# A helical minibinder against a DUF5640 protein

The target was a DUF5640 domain-containing protein from Sphingobacteriaceae. Its site consisted of a face of β-strands, bearing aromatic and polar side chains, and the surrounding loops.

Target sequence: MKKLLTTLLVVISLISCSGDDGIADLFVPNLSNQWESNRDTFFFFTADERDVNESTLTGNEQNNLGDIHNFTGRFKDYDIEFTFLEGPEKEVKYTGKFIKDSNPLTIKVTGTNGKKLEITQRLNN

The binder had 66 residues and met this site with two helices.

Starting design: QRKAERRALIRQRQQQDMERNFEELQQEYEEVAASPGEGSPQKLRKLELQMAFFIMNYEKFMALNQ

The predicted pose of the binder on its target:
């Protein structure tokens, strides 16, 4: 009886020490920094709410001529989608995922035009 | 209260990461500019566009964190 109580107290302590507030972890993406795509373009994303697993977002893509095209979208857990508001892909919706355990963090999406994007976060050295 | 403190820490970390990332981009530009070679004008132009794009988005990030 006393060994069971001692073991339970140790388990509770380990759970408390290993987690933020002791709540199970959610995938909360860090969208910061510039991202680079497989089409030689750069991306930025901005979540409308921070420290959440689900939010609307805004962002933009810069091509190799310096043109910048805005988009809006959302993410939830590993799912992400965004739709271009302007540029040659205006109204094209990209849908896909943050790639679990990717380092640097990588997004893979497919557009309604059939194009595929791999968008990789720039890491700091 | 505790959630607000965590969000502030995440925001501070994100800001520090962006600032460090931009410093690395500036250093890359300076290295290419100091040792010109084949393809340097195109590489410098790409880096200039990247830095301008970064600054624009950094200003958006800072405005949202008021």
């Amino acid at each position: 009886m006393k060994k069971l109580l001692t073991t339970l107290l140790v388990v509770i302590s380990l759970i408390s020490c290993s987690g933020d507030d002791g709540i199970a972890d959610l995938f909360v993406p860090n969208l910061s920094n510039q991202w680079e795509s497989n089409r030689d373009t750069f991306f930025f994303f901005t979540a409308d709410e921070r420290d959440v697993n689900e939010s609307t977002l805004t962002g933009n893509e810069q091509n190799n001529l310096g043109d910048i095209h805005n988009f809006t979208g959302r993410f939830k857990d590993y799912d992400i989608e965004f739709t271009f508001l302007e540029g040659p892909e205006k109204e094209v919706k990209y849908t896909g995922k943050f790639i679990k355990d990717s380092n640097p963090l990588t997004i893979k999406v497919t557009g309604t035009n059939g194009k595929k994007l791999e968008i990789t976060q720039r890491l700091n050295n | 209260q505790r959630k607000a403190e965590r969000r502030a820490l995440i925001r501070q970390r994100q800001q520090q990461d962006m600032e460090r990332n931009f410093e690395e981009l500036q250093q890359e530009y300076e290295e290419v500019a100091a040792s010109p070679g084949e393809g340097s004008p195109q590489k410098l132009r790409k880096l200039e566009l990247q830095m301008a794009f970064f600054i624009m988005n950094y200003e958006k990030f800072m405005a949202l964190n008021q």

Each candidate made one change to the incumbent, the best design so far, and was compared with it. All structures and outcomes came from computed models of the complex, not from measurements.

## The edges of the site

The first candidate carried L49H in helix 2. Binder L49 had rested against target G66, with its backbone hydrogen-bonded to target Q62. The result was a predicted loss. The variant could not be placed reliably on the target, so no contacts explained it.

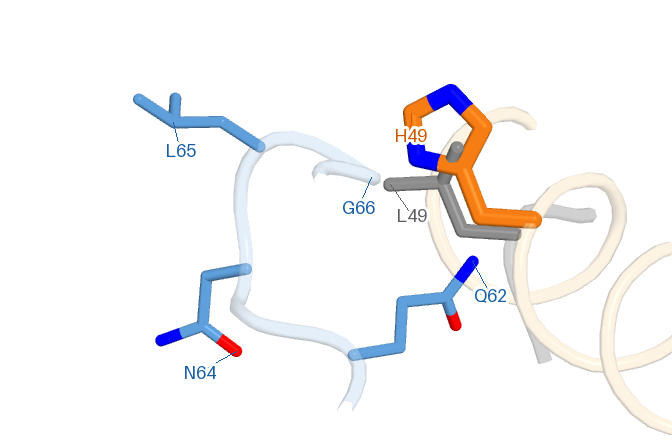
L49H beside target Q62, N64, L65 and G66, with the old side chain gray, the new one orange and target residues blue. Only one of the repeated predictions is pictured each time, with dashes for its possible hydrogen bonds; only those that persist from model to model count as bonds in the text.

N21H altered a helix 1 asparagine that had touched target N33 and R122 and bonded to target N124 through both backbone and side chain. The calculation disfavored it. No dependable binding position emerged, so a need for the small amide remained a conjecture.

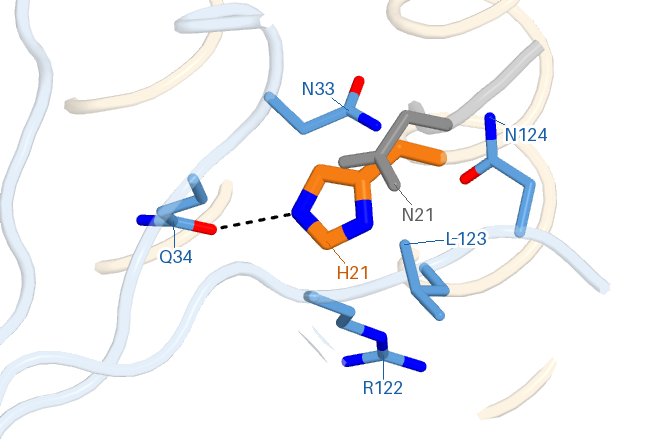
N21H near target N33, R122 and N124.

K46R replaced a helix 2 lysine that had formed a salt bridge with target D40 and lain against target F42. This brought a predicted gain, and the candidate became the incumbent. Arginine kept those contacts, added a hydrogen bond to the D40 backbone and reached target N64, while binder L49 picked up target L65. The broad guanidinium group probably offered more ways to hydrogen-bond than lysine's amine.

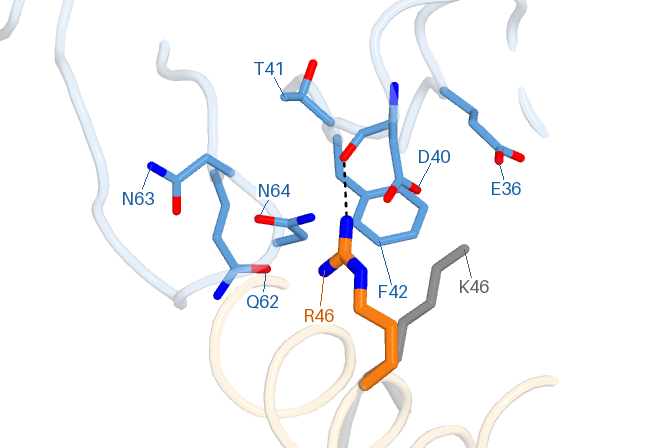
K46R with target D40, F42 and N64.

## The strand face and the target's C-terminus

F53W enlarged a helix 2 ring that had sat among target F42, F43, F44, N60, E61, Q62 and I68. A predicted loss followed. Tryptophan touched target Q34 and hydrogen-bonded to N60 but left E61. Nearby, binder Q50 lost contacts with Q34, and binder N21 traded target R122 for Q34. The bulkier ring may have unsettled its neighbors.

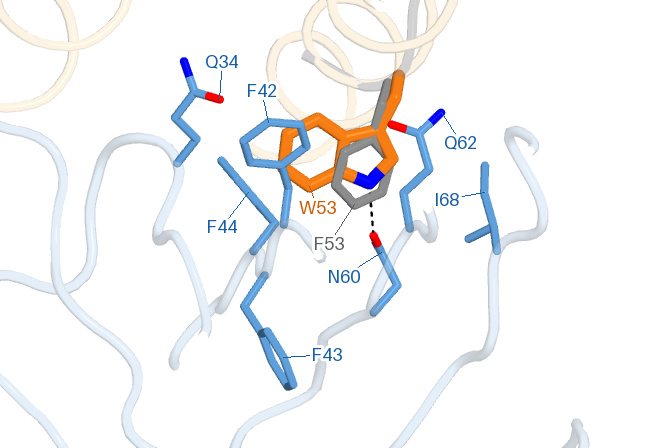
F53W among target Q34, F42, F44, N60 and I68, with the old binder laid onto the new pose.

E24Q removed the charge from a helix 1 residue that had touched target N124 and bonded to the backbone of target N125. The calculation favored it, and it was carried forward with R46. Glutamine lay against both asparagines, and binder N21 gained a hydrogen bond to the backbone of target R122. A neutral amide plausibly suited the end of the target chain better than a negative charge did.

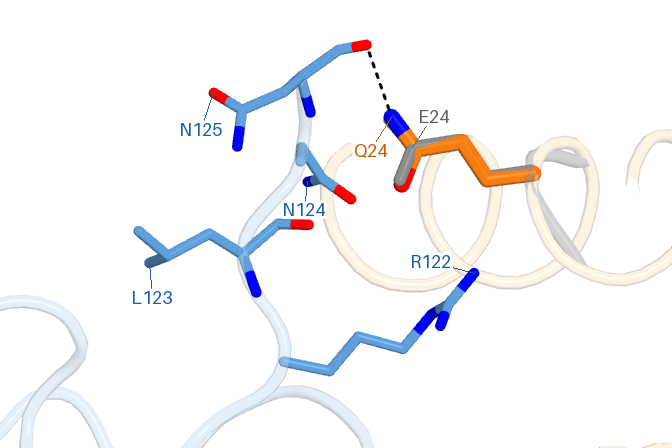
E24Q beside target R122 through N125, with the old binder superimposed on the new pose.

## Helix 2 at the turn around target L65

L49E put an acid where leucine had contacted target L65 and G66 and made its backbone bond to Q62. The predicted loss was large. Glutamate only grazed target F42, the binder shifted, and binder R6 and I10 lost interactions with target D51. A charged group seemed a poor substitute for nonpolar packing here.

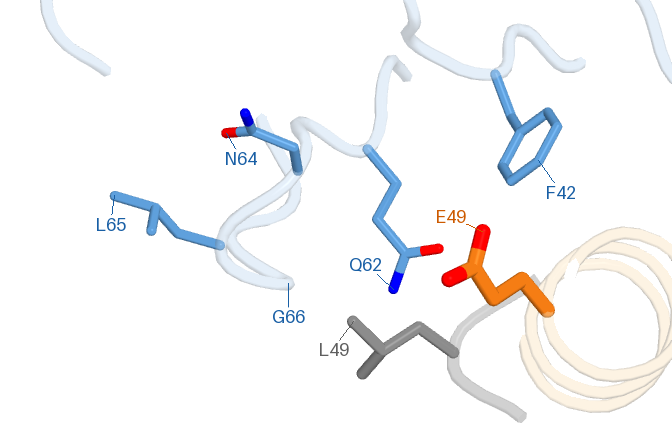
L49E with target F42, Q62, L65 and G66.

R46H exchanged the arginine that, in this incumbent, had touched target F42 and N64 and hydrogen-bonded to target Q62 and the D40 backbone. It was strongly disfavored by the calculation. Histidine retained only F42, probably because it was too short to reach the polar partners. It would also be mostly uncharged beside D40.

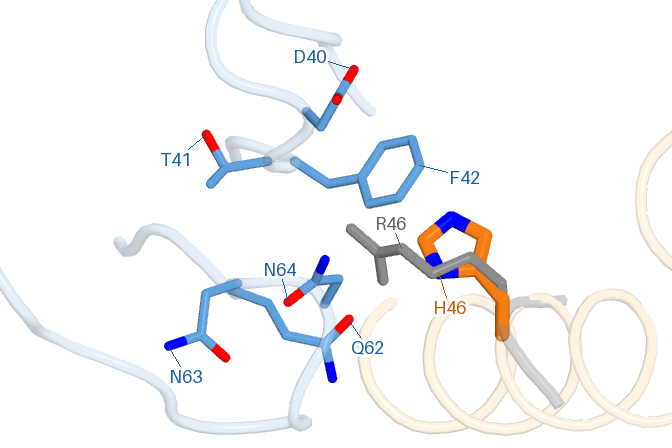
R46H near target D40, F42, Q62 and N64.

L49P substituted proline for the leucine lying against target L65 and G66. The calculation returned a loss. The backbone bond to target Q62 survived, but the packing did not, and a new salt bridge from binder R7 to target D51 failed to compensate. Proline likely lacked leucine's reach and may have strained the helix.

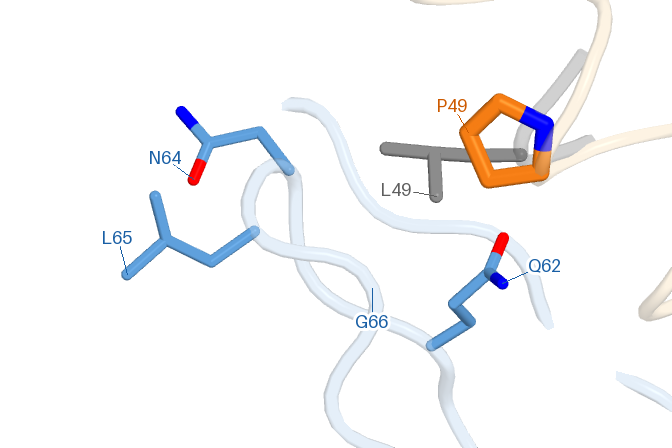
L49P beside target Q62, L65 and G66.

## Helix 1 beside target N124

D17R reversed the charge of a binder residue whose backbone had hydrogen-bonded to target N124. A large predicted loss resulted. That bond persisted, although binder N21 lost its bond to the backbone of target R122. Aspartate's charge or compactness may have mattered, but its own contacts did not show how.

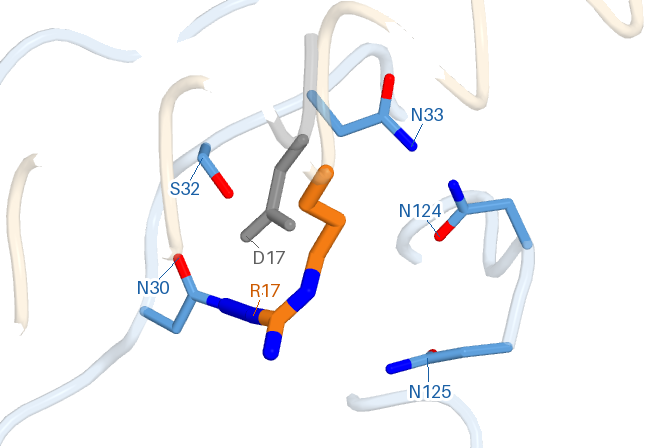
D17R near target N30, N33 and N124.

D17K placed lysine at the same position, where the backbone had met target N124. The calculation strongly disfavored this too. Lysine merely brushed target N30, N33 and N124, while binder M18 lost its hydrogen bond to N33 and binder N21 lost bonds to target R122 and N124. A long, positive side chain apparently disturbed the adjoining network.

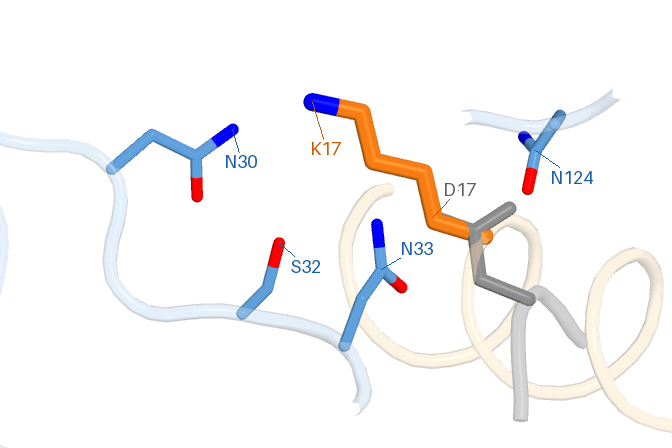
D17K with target N30, S32, N33 and N124.

## Helix 2 across the turn and strands

L49Q offered a neutral amide in place of the leucine touching target L65 and G66. It came out as a predicted loss. Glutamine kept just the backbone bond to target Q62, though binder N21 and R46 gained bonds to the backbones of target Q34 and N63, respectively. The missing nonpolar contact probably outweighed these additions.

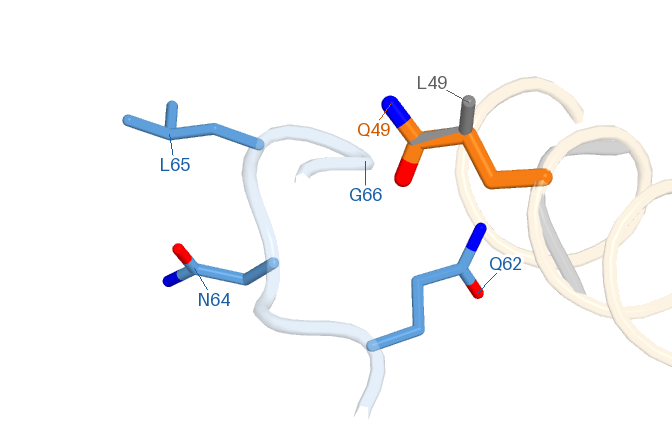
L49Q near target Q62, L65 and G66.

L49H was then made in the incumbent carrying R46 and Q24, whose leucine met target L65 as well as G66. Here the predicted loss was large. Histidine preserved both contacts and the backbone bond to target Q62, while binder M18 parted from target F44. The contacts did little to explain so large an effect; perhaps a flat, polar ring touched the turn without fitting it well.

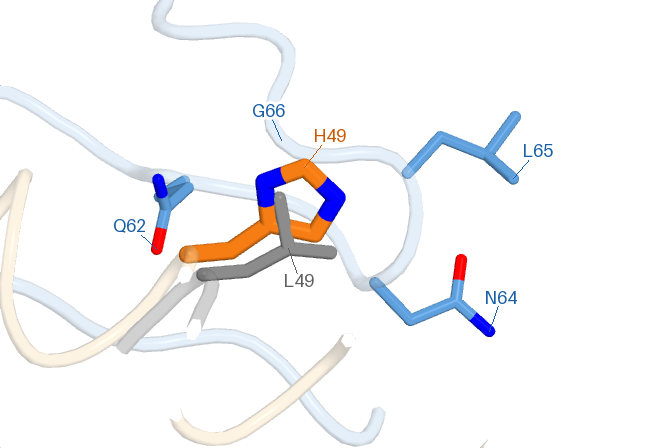
L49H alongside target Q62, N64, L65 and G66.

F54M swapped a binder ring resting on target Q34 and F44 for a flexible chain. The calculation weighed heavily against it. Methionine reached the same partners, but the binder moved and its N21 lost the bond to the backbone of target R122. New contacts with target N30 and S32 did not make up the difference. The rigid ring may have helped set the binder's orientation.

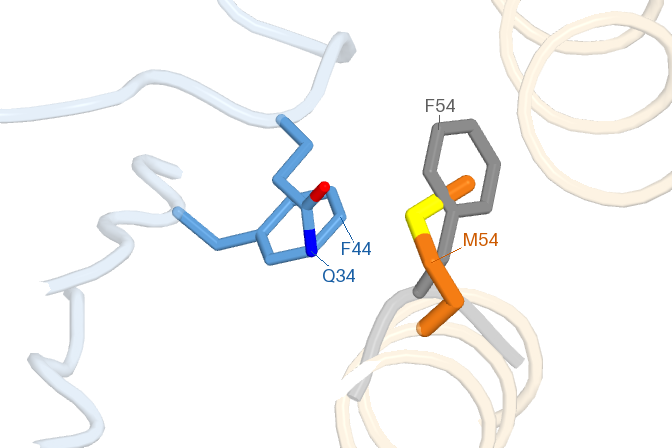
F54M against target Q34 and F44.

## Helix 1 along the target's loops

I10V shortened a binder side chain that had leaned on target D51. It yielded a predicted gain and joined R46 and Q24 in the incumbent. Valine touched target R50 as well as D51, suggesting that the smaller branched residue let the helix settle better against this loop.

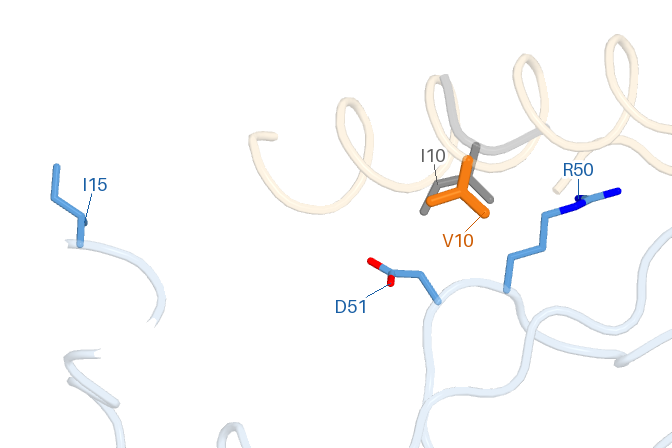
I10V with target I15, R50 and D51.

D17Q gave a longer, neutral side chain to the position whose backbone bonded to target N124. The outcome was a large predicted loss. Glutamine bonded to target N30 and S32 instead, and binder N21 lost a bond to N124. Binder R7 and L49 also lost contacts with target R50 and L65, respectively. Added positive charge therefore could not account for every result here; greater length or removal of the acid could.

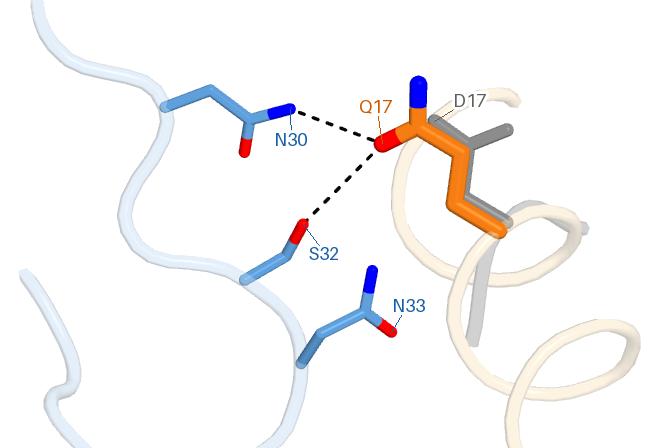
D17Q near target N30, S32 and N33, with the old binder laid onto the new pose.

## The surface around target F42 and Q62

L49R introduced a long, positive side chain where leucine had nestled against target L65 and G66. This was strongly disfavored by the calculation. Arginine left those residues for target F42, Q62 and N64 and bonded to the N63 backbone, while helix 1 lost contacts with target R50 and S32. New partners apparently could not replace leucine's fit at the turn.

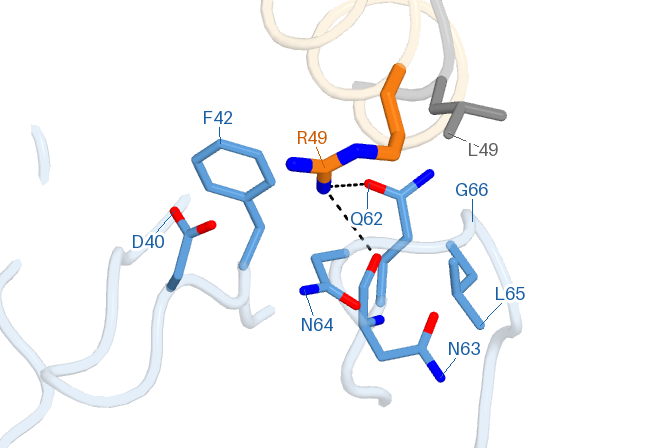
L49R among target F42 and Q62 through G66.

F53V trimmed the binder ring that had spanned target F42 to F44, N60 to Q62, and I68. The calculation showed a large loss. It produced no trustworthy arrangement of the complex, but valine was presumably too small to cover the strand face.

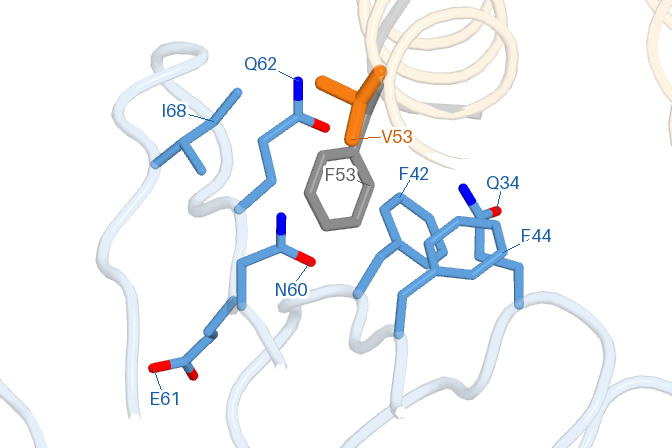
F53V with target F42, F44, N60, Q62 and I68, the variant laid onto the earlier design's pose.

## The whole interface

The best design combined K46R, E24Q and I10V, for a large predicted gain over the start.

Final design: QRKAERRALVRQRQQQDMERNFEQLQQEYEEVAASPGEGSPQKLRRLELQMAFFIMNYEKFMALNQ

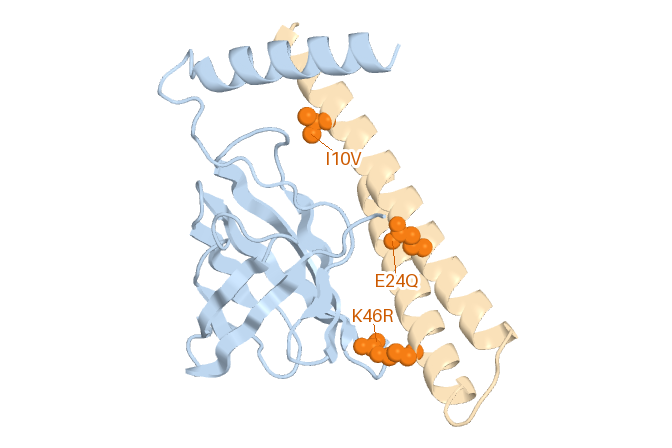
The final complex, with the target pale blue, the binder pale orange and side chains that differ from the start as orange spheres.

On binder helix 2, the predictions favored phenylalanine at 53 and 54 over the target's aromatic strand face, leucine at 49 against target L65 and G66, and arginine at 46 reaching target D40. They disfavored tryptophan or valine at 53, methionine at 54, histidine at 46, and polar, charged or proline residues at 49.

On binder helix 1, they favored a small valine at 10 beside target R50 and D51, and neutral amides along the target's C-terminus: asparagine rather than histidine at 21, and glutamine rather than glutamate at 24. At 17 they favored the short, acidic aspartate and pointed away from longer replacements, whether positive or neutral.